The target was the DNA polymerase III subunit delta from Paracoccaceae, or possibly one domain of it: MTLSHPGLATLRRPGLLMQAARHGLAHYRRARLLPRLLGGETRPERALPRLIEAEARLEETRLRGDAAYSIPAHVEMLVALLAEARLAAGRPVG

The starting binder was a nanobody: EVQLVESGGGLVQTGDSLRLSCAASGSDISGYYMAWFRQAPGKQRELVARVNGDGSTNYADFAKVRFTISRDTAKQTVYLQMSSLRPEDTAVYYCAVVTDYDMYWGQGTQVTVSS

Structure prediction before any mutation:
């Protein structure tokens, strides 16, 4: 049985997880959160792809049942991901 | 709701070209971030190319010369034209759309490049 389940990693996230992330958009503080999530990288053109990559890794740990998996950490990652996508499109966050 | 279906993958030889398609249905995806990612066995998913919400494009360094992303809004389809394929391009290729409130992935299409 393999380490990775690409098809599972591409499935929709749980609705409650996404609802929590959408709620958190109004409180997104880019200068506080983004450097912590990305190890210092905050340039808009680089942030979103890295967030998507990092979120995919979190989703894999969720599916695997990894003891280190954290729902709050996953929500924070999704908040940043959705917020940065809106900012890159010139749309307001929150 | 958005549903994404990738197609166009397959087994090819070094130097060949392939065009991948990502067809979106359910909602209009114009104006949203869309991207191709790839994942080789045992490796992390990595960006290949993207079309930003404003229509501008960006590429990973390995893709800048050999790959082209494009979007056909009438067909709600994003393409990845891959040229001069190499064995290290072997991976499952996924498309993603990030809307204002959600993120969607396709199921992936396998690209295998033999030497």
């Amino acid at each position: 049985m393999t380490l990775s389940h690409p098809g599972l990693a591409t499935l929709r996230r749980p609705g409650l997880l996404m609802q929590a992330a959408r709620h958190g958009l109004a409180h997104y503080r880019r200068a506080r959160l983004l450097p912590r999530l990305l190890g210092g990288e905050t340039r808009p053109e680089r942030a979103l792809p890295r967030l998507i990559e990092a979120e995919a890794r979190l989703e894999e740990t969720r599916l695997r049942g990894d003891a280190a998996y954290s729902i709050p950490a996953h929500v924070e990652m999704l908040v940043a991901l959705l917020a940065e996508a809106r900012l890159a499109a010139g749309r307001p966050v929150g | 709701e958005v549903q994404l279906v990738e197609s166009g993958g397959g087994l090819v030889q070094t130097g060949d070209s392939l065009r991948l398609s990502c067809a979106a249905s359910g909602s209009d995806i114009s104006g949203y971030y869309m991207a191709w990612f790839r994942q080789a066995p045992g490796k992390q998913r990595e960006l290949v190319a993207r079309v930003n919400g404003d229509g501008s494009t960006n590429y990973a360094d390995f893709a800048k010369v050999r790959f082209t992303i494009s979007r056909d809004t009438a067909k709600q389809t994003v393409y990845l034209q891959m040229s001069s394929l190499r064995p290290e391009d072997t991976a499952v290729y996924y498309c993603a759309v990030v809307t204002d409130y959600d993120m969607y992935w396709g199921q992936g299409t396998q690209v295998t490049v033999s030497s």

The site was mostly helical, with hydrophobic target residues such as L48, I52, L81 and A85 alongside the arginines R12, R22, R86 and R91. All three CDRs and part of the binder's framework made contact. Numbering runs sequentially along each chain, not by an antibody scheme. All structures and outcomes here were computed, so they are plausible predictions that remain untested by experiment.

Each mutant was built on and compared with the reference, the best design so far. The first, S56R, replaced a CDR2 serine that had no stable contact with the target. It ranked better and became the reference. The arginine found no lasting partner either, while in the framework Q107 gained packing against target L11 and W105 left target T10. These contacts did not clearly explain the gain.

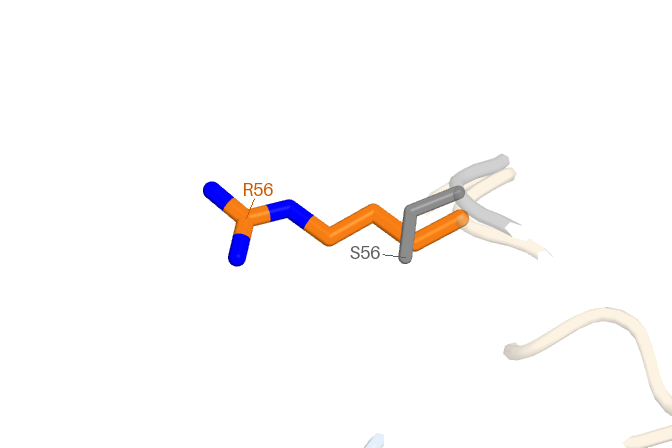
S56R is shown with the old side chain gray and the new one orange; target residues, otherwise blue, are too distant to appear. Each close-up shows one of several predicted models, with close polar atoms joined by dashes; the description keeps to bonds found in a majority of the models.

Y33F/V98D/Y101I altered binder Y33, which lay against target L48 and I52; V98, against target L81 and A85; and Y101, which packed and hydrogen-bonded with target R22. Predicted affinity decreased sharply, and the mutant could not be placed reliably. Burying a charge at position 98 was a plausible cause, although no substitution was isolated.

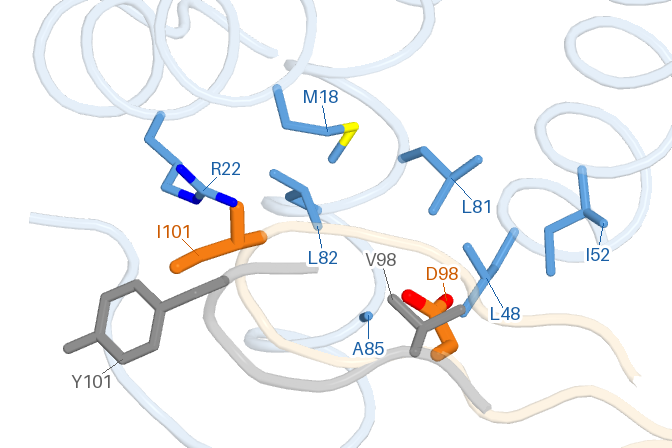
Y101I and V98D are overlaid on the reference pose, near target R22, L81 and A85.

N52D changed a CDR2 asparagine that only grazed target A88. This mutant ranked far worse. The aspartate held no steady contact, and binder Q107 lost target L11. Such small changes explained little, though repulsion from the binder's nearby D54 may have disturbed the loop.

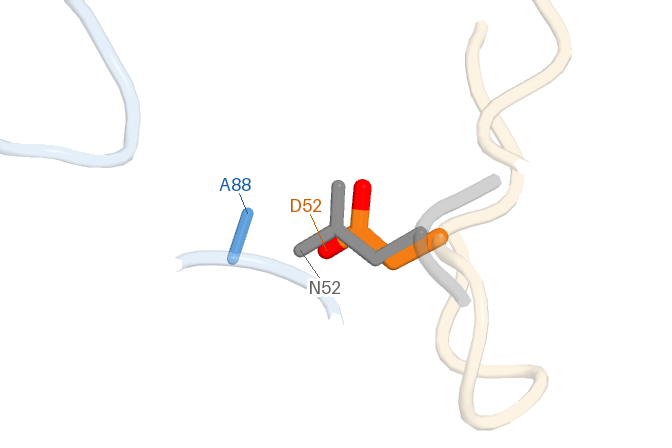
N52D is shown with target A88.

Y33T/D54A/D100L replaced the tyrosine on target L48 and I52, an aspartate brushing target A88 and A89, and binder D100, which hydrogen-bonded to target R86 and formed a salt bridge with R91. The combination was predicted to impair binding severely. No trustworthy pose emerged, perhaps because hydrophobic bulk and a charge pair were removed together.

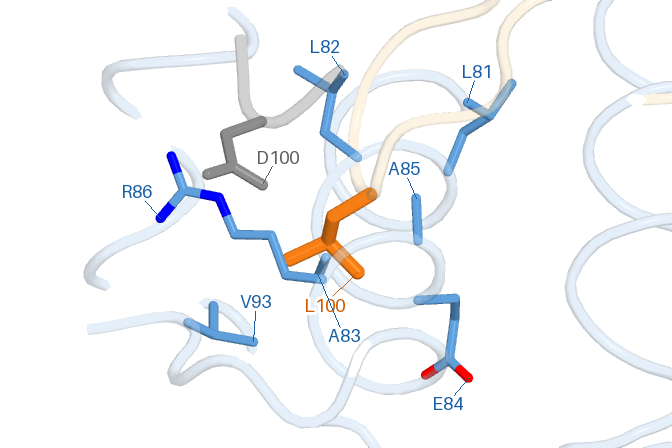
D100L is overlaid on the reference pose, near target L82, A85 and R86.

D54G removed the side chain at that light contact with target A88 and A89. It was predicted to be harmless but was not kept. Glycine still skimmed A88, suggesting that the aspartate contributed little.

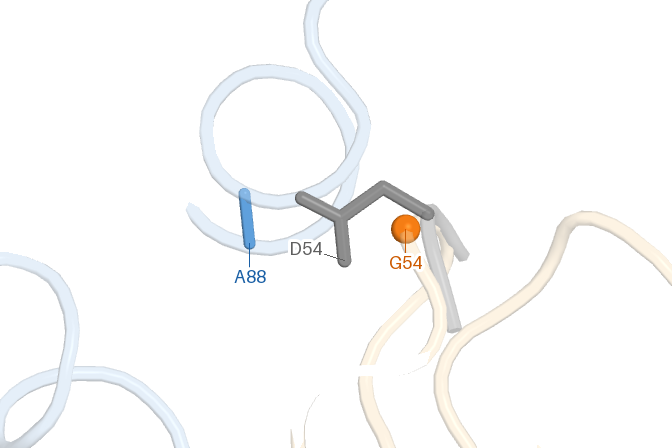
D54G is shown beside target A88.

In R50M/Y101D/M103L, the old arginine had hydrogen-bonded to the backbone of target E45, the tyrosine had engaged target R22, and the methionine had rested on target E55 and L81. Predicted affinity increased, and all three were carried forward. Binder M50 and F37 now packed against target P49, while L103 made only glancing contacts. Binder D101 kept the R22 contacts and added a salt bridge to target R86. Either the new packing or the charge pairing could have helped.

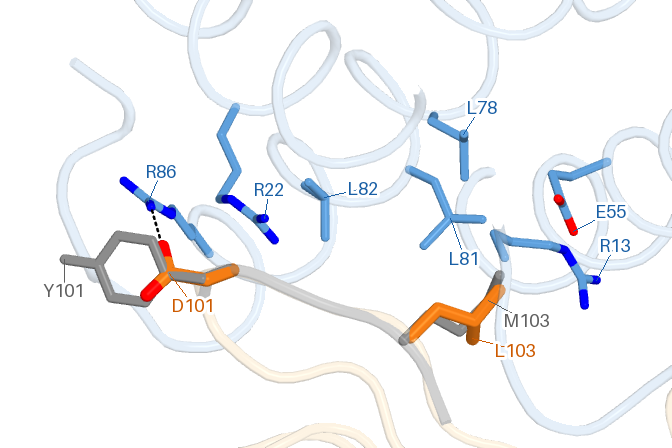
M103L and Y101D are shown with target R22, E55, L81 and R86.

G53S gave a side chain to a CDR2 glycine that just reached target A89. The ranking hardly moved, and the reference stayed. Serine packed against A89, but binder F37 lost target P49, possibly an even trade.

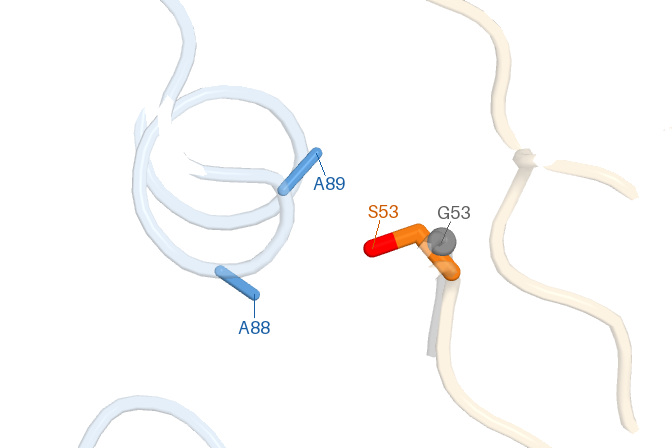
G53S is shown near target A88 and A89.

Y33F removed the hydroxyl from the ring lying on target L48 and I52. Predicted affinity was essentially unchanged, so tyrosine remained. Phenylalanine kept both contacts and added target P49. The hydroxyl thus seemed dispensable, pointing to V98D or Y101I as the trouble in the earlier triple mutant.

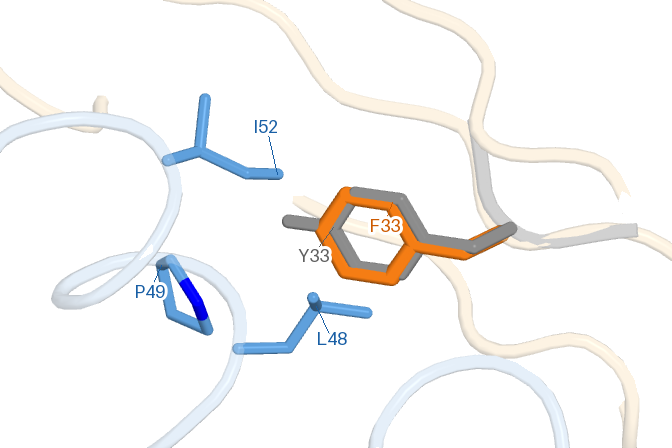
Y33F is shown with target L48, P49 and I52.

Y104V shrank a CDR3 residue resting against target R12. It was predicted to be neutral and was set aside. Valine also reached R12, so a ring appeared unnecessary. Binder D102 lost its salt bridge to target R22 without evident net cost.

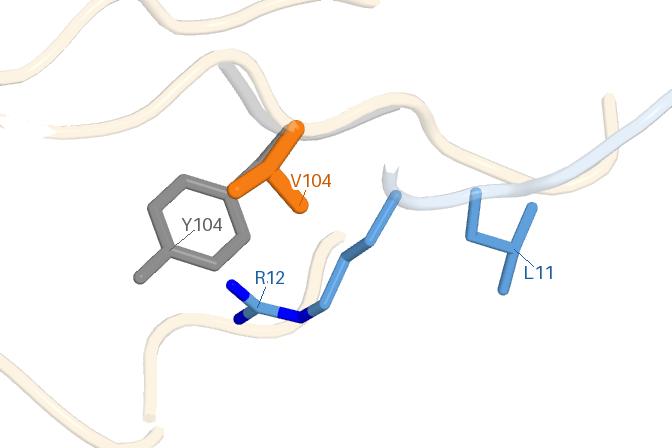
Y104V is shown beside target L11 and R12.

G31W/D102Q/Y104W changed a glycine whose backbone bonded to target R91, the aspartate paired with target R22, and the tyrosine on target R12. It was predicted to diminish binding greatly. Both tryptophans made only faint contact, and Q102 lay on target M18. The glycine's hydrogen bond disappeared, as did the salt bridges to target R22 and R86. Added bulk may have displaced the loops from these arginines.

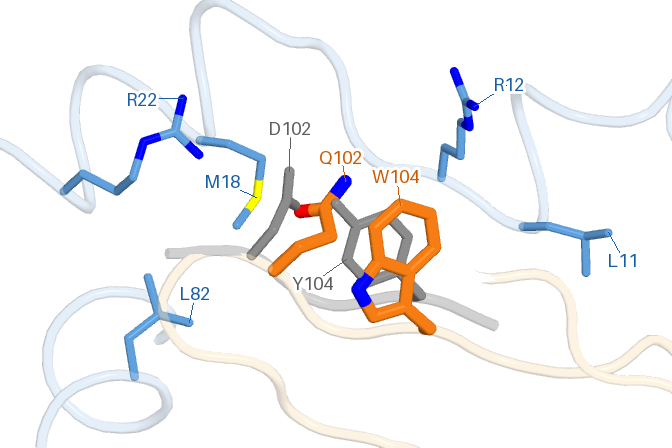
D102Q and Y104W are shown with target R12, M18 and R22.

D101R/D102E/Y104F replaced the aspartates paired with target R86 and R22, respectively, and the tyrosine on target R12. It ranked about level with the reference, which was retained. Binder R101 kept the backbone hydrogen bond to target R22 despite their like charges, E102 formed a salt bridge with target R12, and F104 packed there too. Position 101 probably tolerated charge reversal because its hydrogen bond came from the main chain.

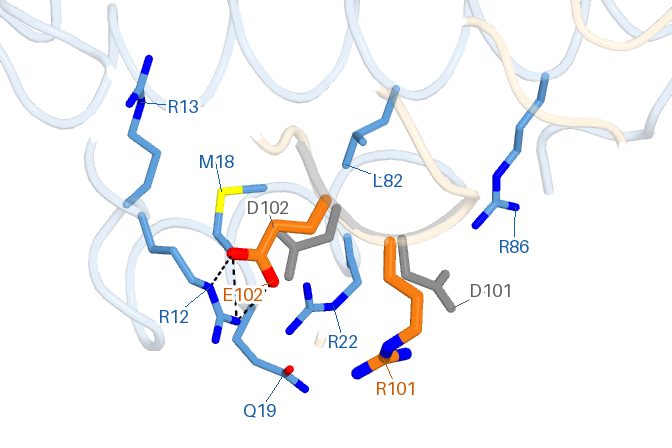
D101R and D102E are shown among target R12, M18, R22 and R86.

M50Y/V98I/D102L altered the methionine on target P49, the valine on target L81 and A85, and the aspartate paired with target R22. A large decrease in predicted affinity followed. Binder Y50 bonded to the backbone of target E45, I98 additionally reached target L48 and I52, and L102 traded the salt bridge for target M18. Binder W105 lost its backbone bond to target L11. Crowding or the missing charge may have outweighed the extra packing.

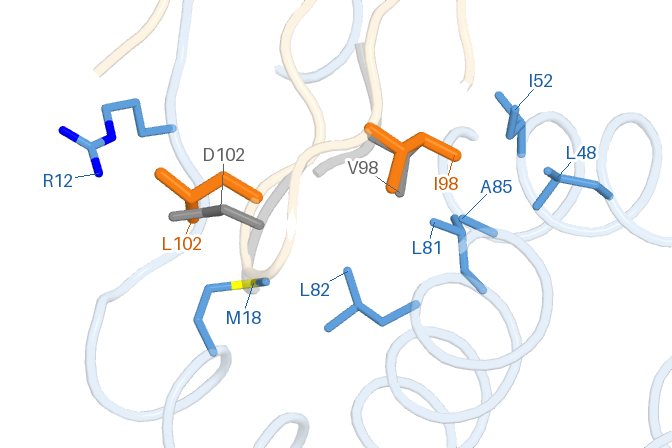
V98I and D102L are shown with target M18, L48, I52, L81 and A85.

Y33L/N52D/D54G changed the tyrosine on target L48 and I52, the asparagine now resting on target A88, and the aspartate grazing that alanine. Together they were predicted to boost binding, and this mutant became the reference. Binder L33 packed against target L48 and A85, D52 lay on target A88, and G54 formed a backbone-to-backbone hydrogen bond with A88. Binder F37, L47 and M50 gained target A56, I52 and L48, respectively, although the D101 salt bridge was lost.

Separately, on an earlier reference, N52D had ranked far worse and D54G about the same. Glycine may have relieved repulsion between the aspartates and let the loop settle, but Y33L or the intervening substitutions could also have mattered.

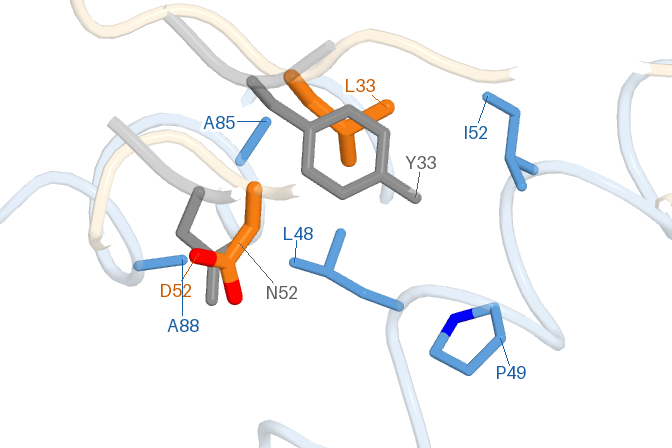
Y33L and N52D are shown with target L48, I52, A85 and A88.

M50R restored the original arginine where methionine lay against target L48 and P49. It was predicted to be very harmful. Arginine regained the hydrogen bond to target E45 but lost L48, and binder G31, L33 and F37 lost contacts with target R91, A85 and A56. In this background, methionine apparently suited the hydrophobic patch and let its neighbours sit more closely.

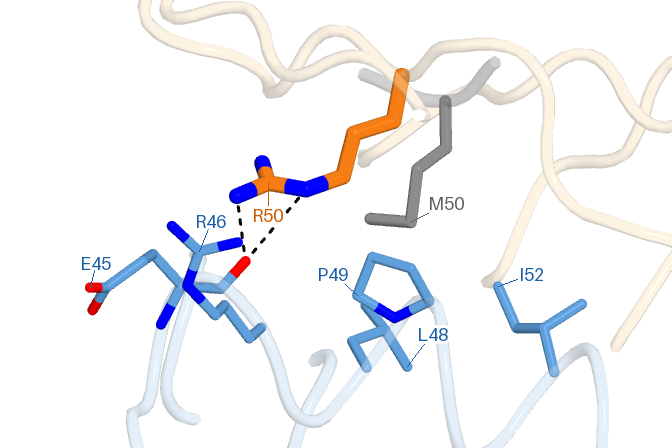
M50R is shown near target E45, L48 and P49.

G53D/N58I/L103I replaced a glycine skimming target A88 and A89, an asparagine that bonded to the backbone of target E45 and packed on P49, and a leucine loosely touching target residues including E55 and L78. The mutant ranked far worse and had no dependable pose. Removing the asparagine's hydrogen-bonding group might have contributed, but the cause remained unresolved.

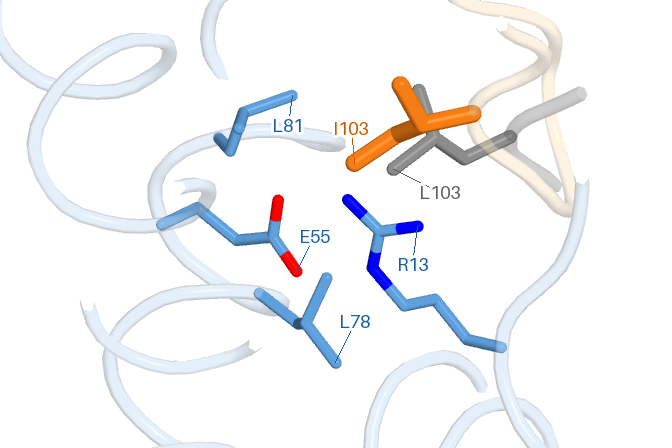
L103I is shown with target R13, E55, L78 and L81.

M50L/N58D/D100Y changed the methionine on target L48 and P49, the asparagine bonded to target E45, and the aspartate engaging target R86 and R91. Predicted affinity decreased steeply. Binder L50 kept only P49, D58 had no stable partner, and Y100 touched both arginines but could not form the salt bridge. Binder G31 and Y32 also lost target R91, suggesting that D100 had helped position it for CDR1, though the substitutions were not separated.

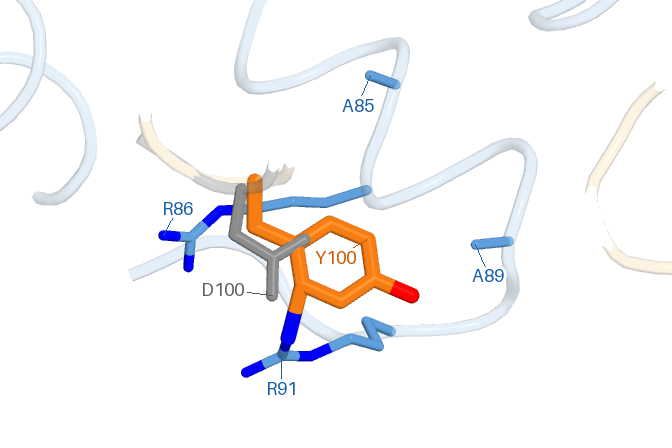
D100Y is shown with target A85, R86, A89 and R91.

The best design overall carried Y33L/R50M/N52D/D54G/S56R/Y101D/M103L. It ranked far better than the start, and its interface was predicted with confidence.

Its sequence was: EVQLVESGGGLVQTGDSLRLSCAASGSDISGYLMAWFRQAPGKQRELVAMVDGGGRTNYADFAKVRFTISRDTAKQTVYLQMSSLRPEDTAVYYCAVVTDDDLYWGQGTQVTVSS

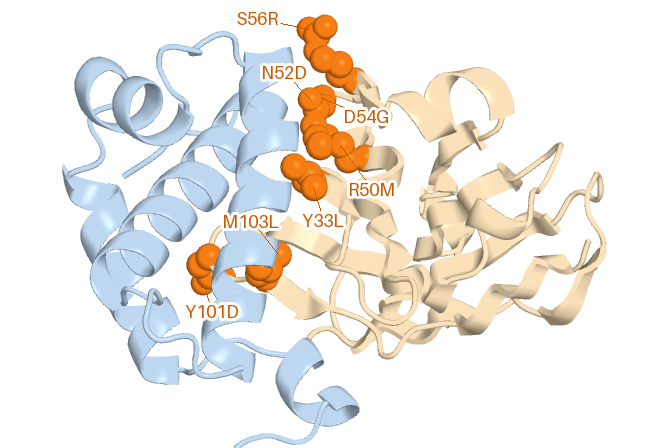
The final complex is shown with the target pale blue, the binder pale orange and the substituted side chains as orange spheres.

For this target, the predictions favored a hydrophobic centre, with binder L33, F37, L47, M50 and V98 covering target L48, P49, I52, A56, L81 and A85, and binder W105 and Q107 against target L11. Methionine over arginine at position 50 was the clearest single preference. Around this centre, they favored acidic residues at binder positions 100 and 102 facing target arginines. Hydrogen bonds involving backbone atoms linked binder G31, G54, N58 and D101 to target R91, A88, E45 and R22, respectively. Binder positions 101 and 104 tolerated quite different side chains.

The predictions argued against aspartate at binder position 52 while D54 remained. More tentatively, because these came in combinations, they disfavored a charge at 98, bulk at 31, replacement of N58, and loss of the acid at 100 or 102.